# Mutating a nanobody against Pseudomonas phosphoenolpyruvate carboxykinase

A largely helical site that mixes acidic and hydrophobic side chains poses a double problem: a binder must cover nonpolar surface while accommodating carboxylates that are costly to remove from water. The site here belongs to Pseudomonas phosphoenolpyruvate carboxykinase, and the sequence may represent only one domain. All structures and binding changes are computed, and none is measured in the laboratory.

Target: MGFNNFSDELAVLEIVRSANFVRPGKLTSGQIYLALIRLQSDVPAAGEFMAMIDELVKEGLLVSAAVLEHDISFPYVQHIVLGVTETGAAVLENLSFQADLFYM

Starting nanobody: QVQLQESGGGLVQAGGSLRLSCAASERTLSDYNMGWFRQGPGKEREFAAAIRWSSGRTYYADSVKGRFTISRDNDKNTVYLQMNSLKPDDTAVYYCAALPEGRPFLYFLLGEDLYWGQGTQVTVSS

This is the structural model for those sequences.
Amino acid sequence: MGFNNFSDELAVLEIVRSANFVRPGKLTSGQIYLALIRLQSDVPAAGEFMAMIDELVKEGLLVSAAVLEHDISFPYVQHIVLGVTETGAAVLENLSFQADLFYM
Amino acid sequence: QVQLQESGGGLVQAGGSLRLSCAASERTLSDYNMGWFRQGPGKEREFAAAIRWSSGRTYYADSVKGRFTISRDNDKNTVYLQMNSLKPDDTAVYYCAALPEGRPFLYFLLGEDLYWGQGTQVTVSS
Repeated sequence: MGFNNFSDELAVLEIVRSANFVRPGKLTSGQIYLALIRLQSDVPAAGEFMAMIDELVKEGLLVSAAVLEHDISFPYVQHIVLGVTETGAAVLENLSFQADLFYM
Repeated sequence: QVQLQESGGGLVQAGGSLRLSCAASERTLSDYNMGWFRQGPGKEREFAAAIRWSSGRTYYADSVKGRFTISRDNDKNTVYLQMNSLKPDDTAVYYCAALPEGRPFLYFLLGEDLYWGQGTQVTVSS
């Protein structure tokens, strides 16, 4: 039973990679959050999720084209995400192989 | 480079608790994200817990979630692993690990770019 609560970060990378493969385009942090909610019953609160996206961008795993300013009705800064970086894609590929090793 | 030393391991009865400590020398832990791994007899080393230094957000393997708690004390330059409701399957050598800030946090799952402590033995008797 090797996988852990990193599943939110990995699901985000997979959502973004899959969306770019099918239809290249921009995803806001909010659109990614909605996709995560559809995939999982247990998701972070909105503020924690937005911080997680910011961290993935700062760590060089997601490509951000721009930042949408917050307003009173939605007090979170959002990224406009273009895709997964080469490093982010490598993380996804390596974890697929290492998941087999973790169970050994 | 950072040097890590674990302590607090030992023998404990099933259902018991232990607290592991990981102290750093040569460098402050504020430059690192910190984690714990374990390696049971005949098993591969596996991720147990991690903490982002900047936000304090914690992450746990499913096998320990709800029973283990990672925390840090910046004043003591120390990271802790509180282990409760211990089971015989928790028997392992526990390793502290440091990931330089700025590296992708998901490297904890890959075991990439980590600095390792020497390990401390935890044995849980039934």

Each chain is numbered sequentially, without an antibody scheme. Every design is made from the running best and compared with it. The starting nanobody has no reliably modelled position on the target, so its contacts are unknown.

## 1. Met34 to Val

The first design shortens binder Met34, in CDR1, to a branched Val. The reading is a probable loss in predicted affinity. The complex remains uncertain, so no contact explains the loss, and Met34 stays.

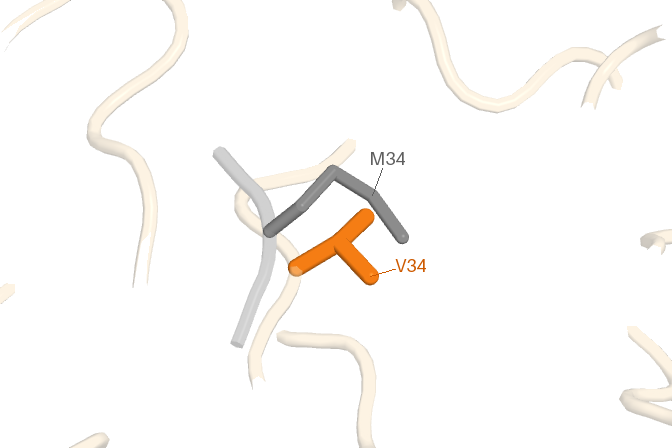
Binder Met34 to Val has no target residue near enough to draw; close-ups show old side chains in gray, new ones in orange and target residues in blue. Here and below, any dashes link polar atoms that lie close in one sampled model; the text goes by what most predictions agree on, which may be fewer bonds.

## 2. Arg52 to Gln and Pro104 to Ser

This design removes a positive charge from CDR2 and a rigid proline from CDR3. Evaluated for predicted binding, the pair is unfavorable and is dropped. With no dependable structure, the effects of charge and loop flexibility cannot be separated.

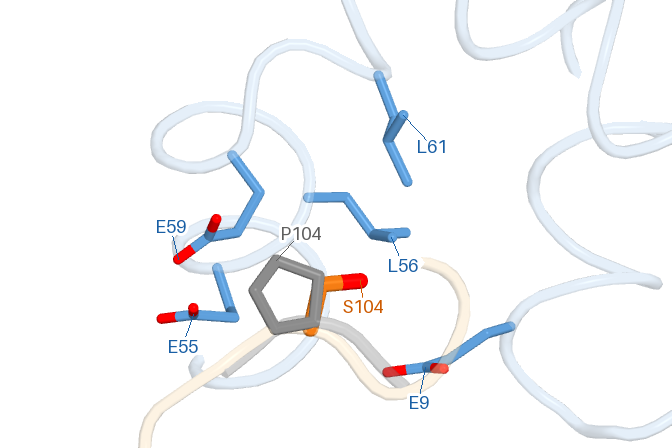
Binder Pro104 to Ser, with the old binder overlaid on the new pose, near target Glu9, Glu55, Leu56, Glu59 and Leu61.

## 3. Tyr59 to Lys and Phe108 to Leu

Two binder aromatics are replaced, Tyr59 in CDR2 by a cation and Phe108 in CDR3 by an aliphatic side chain. Under these mutations, predicted binding is worse. The nanobody still lacks a defined placement, and both rings are retained.

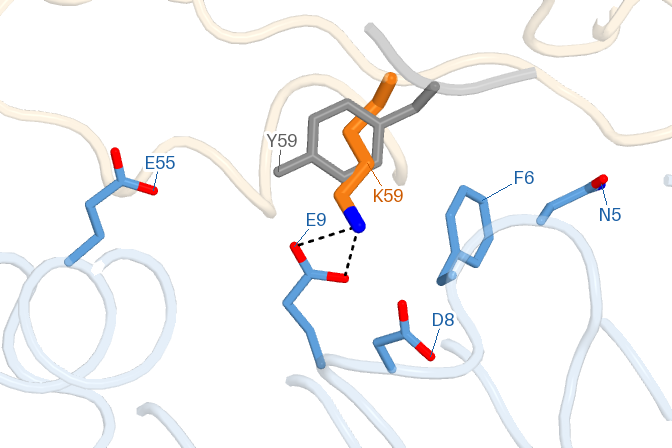
Binder Tyr59 to Lys, beside target Asn5, Phe6, Asp8, Glu9 and Glu55.

## 4. Tyr59 to Ser

Binder Tyr59 alone changes, to a small residue that also bears a hydroxyl. Affinity is expected to decrease, so Tyr59 stays. Contacts remain unresolved, but the result suggests that a hydroxyl cannot substitute for the bulk and reach of the ring.

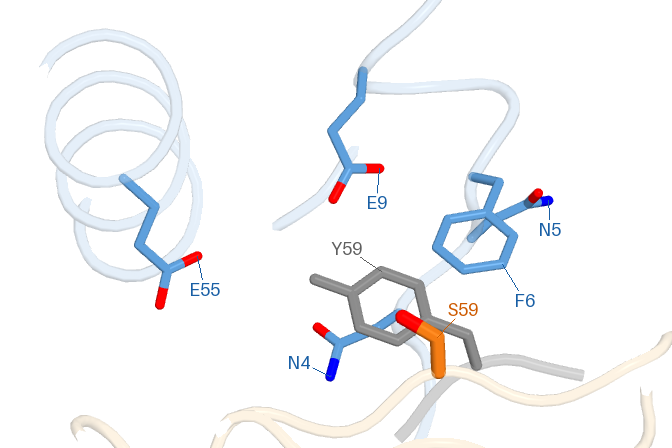
Binder Tyr59 to Ser, beside target Asn4, Asn5, Phe6, Glu9 and Glu55.

## 5. Phe105 to Tyr

This mutation adds a hydroxyl to binder Phe105 in CDR3. The likely result is a loss in modelled affinity, and Phe105 is kept. The hydroxyl may be costly to bury, although the structure is too uncertain to show this.

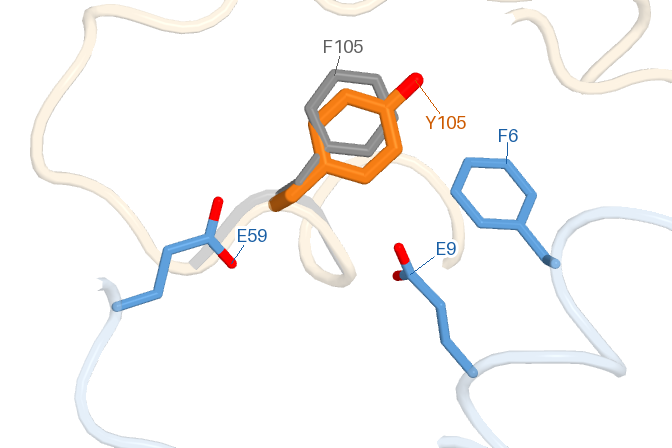
Binder Phe105 to Tyr, near target Phe6, Glu9 and Glu59.

## 6. Leu106 to Phe and Tyr107 to Leu

These mutations reverse the order of an aliphatic and an aromatic residue in CDR3. The computed call on binding is unfavorable. No reliable interface emerges to explain it, and the starting nanobody remains the running best.

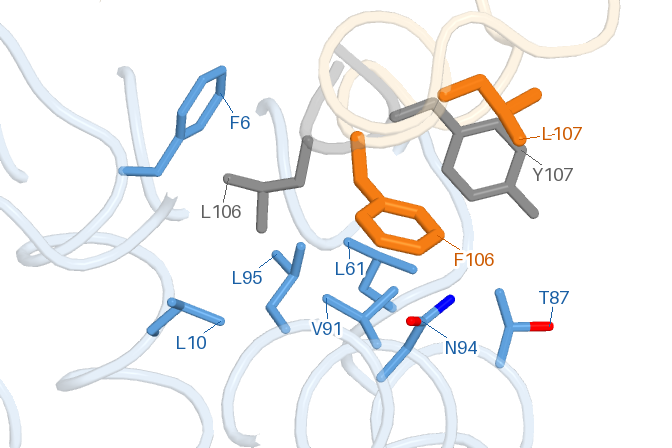
Binder Leu106 to Phe and Tyr107 to Leu, near target Phe6, Leu10, Leu61, Val91 and Leu95.

## 7. Glu112 to Thr

Binder Glu112, in CDR3, becomes a small neutral residue. Under this mutation, predicted binding is better, and the design becomes the running best. The nanobody now adopts a defined position, yet Thr112 makes no consistent contact with the target. The benefit is presumably indirect, through less repulsion from an acidic surface or a different loop conformation.

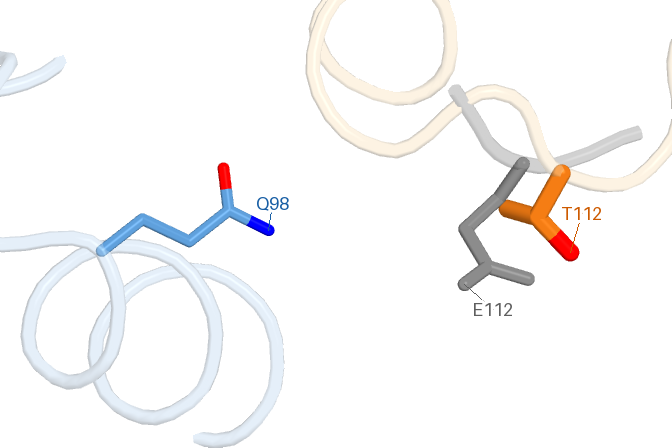
Binder Glu112 to Thr, with target Gln98.

## 8. Tyr59 to Arg and Leu106 to Glu

In the running best, binder Tyr59 lies against target Asn5 and Phe6 and hydrogen-bonds to Glu9. Binder Leu106 rests on target Phe6, Leu10 and Val91. With both replaced by charged residues, affinity is expected to fall. The defined placement is lost and the pair is discarded, though this design alone cannot say which mutation is responsible.

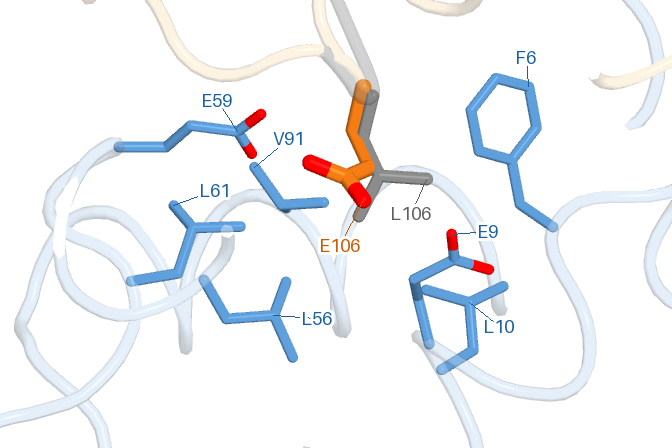
Binder Leu106 to Glu, among target Phe6, Glu9, Leu10, Glu59 and Val91.

## 9. Arg52 to Leu, Arg57 to Phe, Tyr59 to Ser and Gly102 to Tyr

Binder Arg52 forms salt bridges with target Glu9, Glu55 and Glu59, while Tyr59 meets target Asn5, Phe6 and Glu9. Binder Arg57 only grazes target Glu48, Met52 and Glu55, and Gly102, in CDR3, brushes target Lys58 and Glu59.

The prediction for the combined mutations is a large loss in affinity, and none is adopted. The complex becomes unreliable. Removing the Arg52 salt bridges and the Tyr59 ring is a plausible cause, but no mutation is isolated.

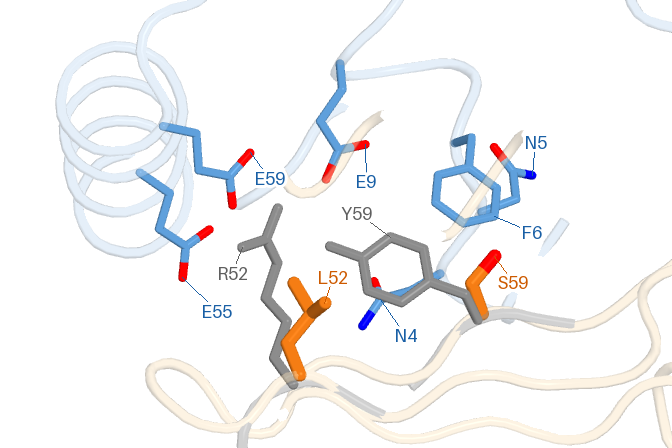
Binder Tyr59 to Ser and Arg52 to Leu, overlaid on the earlier design's pose, near target Asn5, Phe6, Glu9, Glu55 and Glu59.

## 10. Leu110 to Trp

Binder Leu110, in CDR3, sits against target Asn94 and Leu95. Its replacement by Trp is predicted to be strongly unfavorable for binding, so Leu110 stays. The model no longer places the nanobody with confidence. The rigid indole is probably too large for a spot on the helix that accommodates leucine.

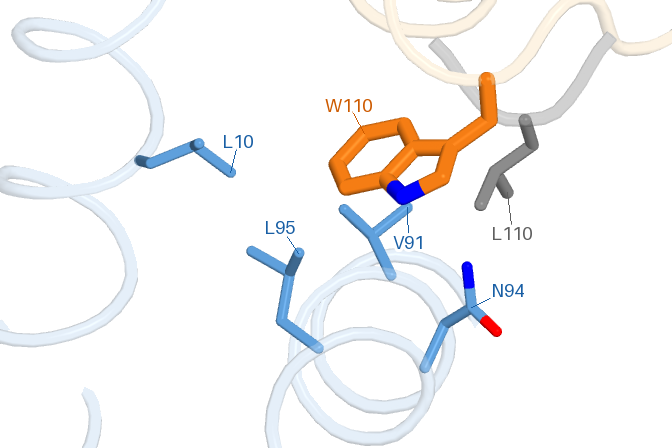
Binder Leu110 to Trp, near target Leu10, Val91, Asn94 and Leu95.

## 11. Leu106 to Glu

Binder Leu106, which covers target Phe6, Leu10 and Val91, now becomes Glu with no accompanying mutation. Predicted binding is better, and this design becomes the running best.

Glu106 keeps contact with target Phe6 and Val91, presumably through its methylene groups, but brings negative charge close to target Glu9 and Glu59. These contacts do not explain the gain. The result does implicate Tyr59 to Arg in the loss in design 8, consistent with the earlier losses on replacing that ring.

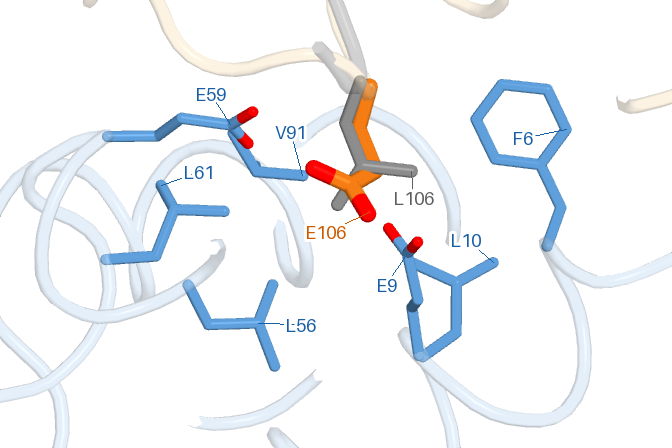
Binder Leu106 to Glu, among target Phe6, Glu9, Leu10, Glu59 and Val91.

## 12. Arg52 to Tyr and Arg103 to Leu

Binder Arg52 pairs with target Glu9, Glu55 and Glu59, whereas Arg103, in CDR3, has only marginal contact with Glu59. With both charges removed, affinity is expected to drop sharply. The placement becomes uncertain, and both arginines are retained. Arg52 is the likelier cause, since tyrosine cannot neutralize clustered carboxylates, but it is never mutated alone.

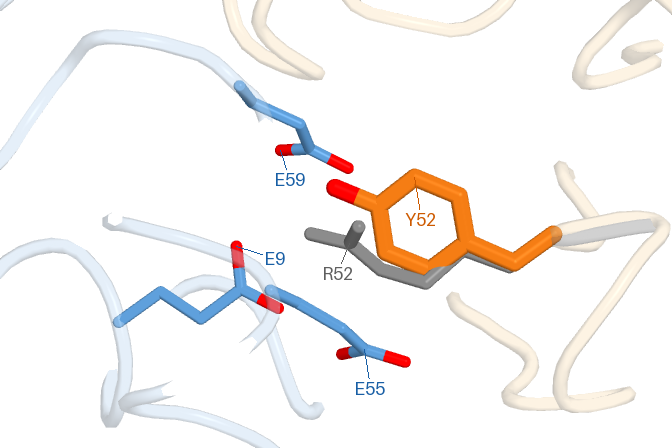
Binder Arg52 to Tyr, overlaid on the earlier design's pose, near target Glu9, Glu55 and Glu59.

## 13. Met34 to Val, Ser54 to Arg, Ser55 to Thr and Gly111 to Lys

Of these binder residues, only Ser55, in CDR2, engages the target, through a hydrogen bond to Glu55. Its neighbor Ser54, along with Met34 in CDR1 and Gly111 in CDR3, has no persistent contact. The reading is a probable gain in predicted affinity, and all the mutations enter the running best.

Thr55 only skims target Glu55, Arg54 approaches the similarly charged target Lys58, and Val34 and Lys111 form no lasting contacts. Added positive charge may suit the acidic target overall, but the local contacts offer no explanation. Val34, unfavorable alone in the starting nanobody, may simply be a passenger.

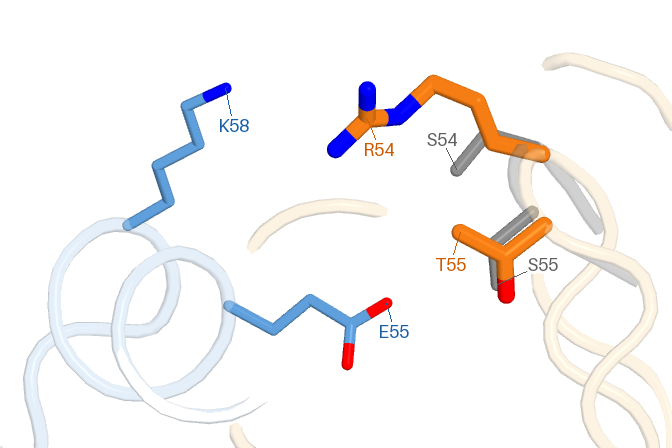
Binder Ser55 to Thr and Ser54 to Arg, beside target Glu55 and Lys58.

## 14. Arg57 to Phe and Thr112 to Leu

Binder Arg57, in CDR2, now forms salt bridges with target Glu9 and Glu55, while Thr112 remains without a stable partner. The computed call on binding is favorable, and the pair joins the running best.

Phe57 settles against target Asn4, Glu48 and Ala51, and Leu112 has no regular contact. Nearby, binder Arg54 gains salt bridges with target Asp54 and Glu55, and Thr55 closes onto Glu55. The loop plausibly gains nonpolar contact while Arg54 takes over some charge pairing, although a contribution from Leu112 cannot be excluded.

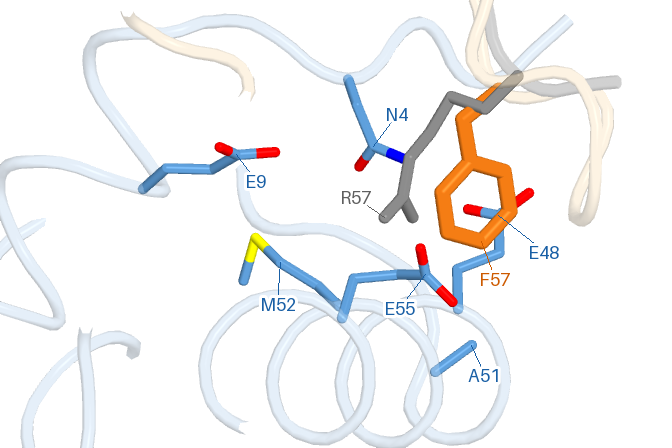
Binder Arg57 to Phe, near target Asn4, Glu9, Glu48, Ala51, Met52 and Glu55.

## 15. Thr55 to Leu, Phe57 to Leu, Glu106 to Asp and Leu109 to Val

In CDR2, binder Thr55 touches target Glu55, and Phe57 covers target Asn4, Glu48 and Ala51. In CDR3, Glu106 meets target Phe6, Val91 and Leu95, and Leu109 meets Phe6 and Leu95.

Under these mutations, predicted binding is much worse, and the design is set aside. No trustworthy placement remains. Smaller side chains at binder positions 57, 106 and 109 may leave gaps, but their effects cannot be separated from each other or from Leu55.

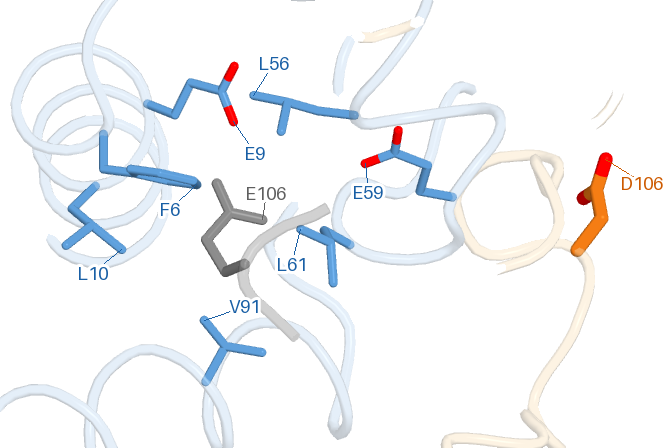
Binder Glu106 to Asp, overlaid on the earlier design's pose, near target Phe6, Glu9, Leu10, Glu59 and Val91.

## 16. Arg54 to Ser and Leu114 to Ile

Binder Arg54 bridges target Asp54 and Glu55 while lying near Lys58, and Leu114, in CDR3, has no sustained target contact. With both mutations, affinity is expected to decrease greatly, so neither is kept. The complex again becomes uncertain. Loss of the salt bridges is the likelier cause, although earlier designs dock with Ser54 and Ile114 could disturb its loop.

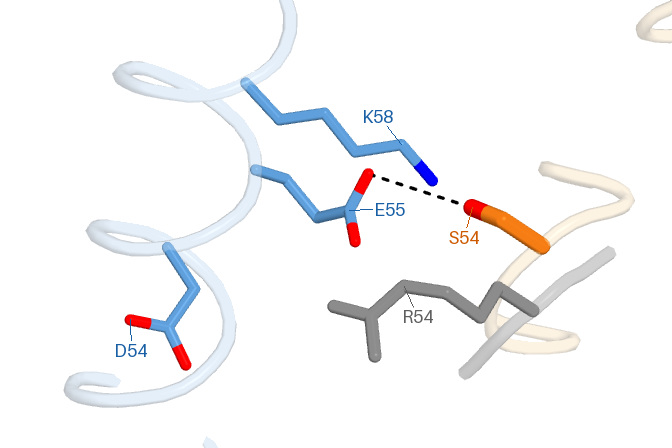
Binder Arg54 to Ser, beside target Asp54, Glu55 and Lys58.

## What the predictions favor

Design 14 is the best overall, with a confidently modelled interface and far better predicted binding than the start. It carries Val34, Arg54, Thr55, Phe57, Glu106, Lys111 and Leu112.

Final nanobody: QVQLQESGGGLVQAGGSLRLSCAASERTLSDYNVGWFRQGPGKEREFAAAIRWRTGFTYYADSVKGRFTISRDNDKNTVYLQMNSLKPDDTAVYYCAALPEGRPFEYFLLKLDLYWGQGTQVTVSS

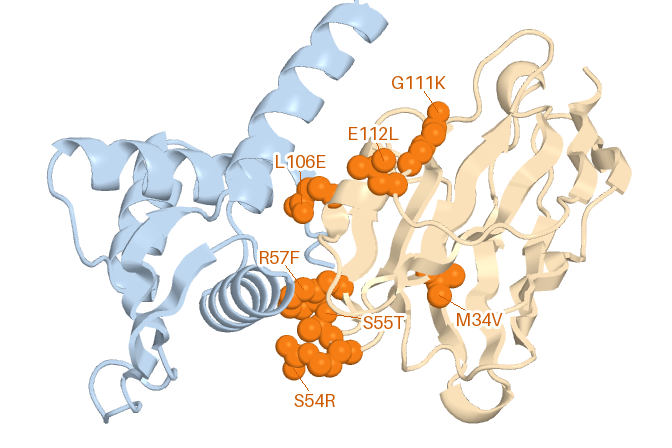
The final complex, with the target in pale blue, the binder in pale orange and side chains that differ from the start as orange spheres.

The predictions favor positive charge facing the target's acidic cluster: binder Arg52 against Glu9, Glu55 and Glu59, and Arg54 against Asp54 and Glu55. Aromatics suit the adjoining surface, with binder Phe57 on target Asn4, Glu48 and Ala51, and Tyr59 covering Phe6 while hydrogen-bonding to Glu9. Backbone hydrogen bonds link binder Thr58 to target Asn4 and binder Phe105 to target Glu59.

The target's hydrophobic patch around Phe6, Val91 and Leu95 is covered by binder Phe47 from the framework and Phe105, Glu106, Leu109 and Leu110 from CDR3. Nonpolar side chains mostly suit it, although Glu outperforms Leu at position 106 for unclear reasons. Away from direct contact, a neutral residue is preferred to Glu at binder position 112.

The predictions argue against replacing binder Tyr59, adding a hydroxyl to Phe105 or enlarging Leu110 to Trp. On the weaker evidence of combined mutations, they also discourage removing Arg52 or Arg54 and shrinking the side chains that rest on the target.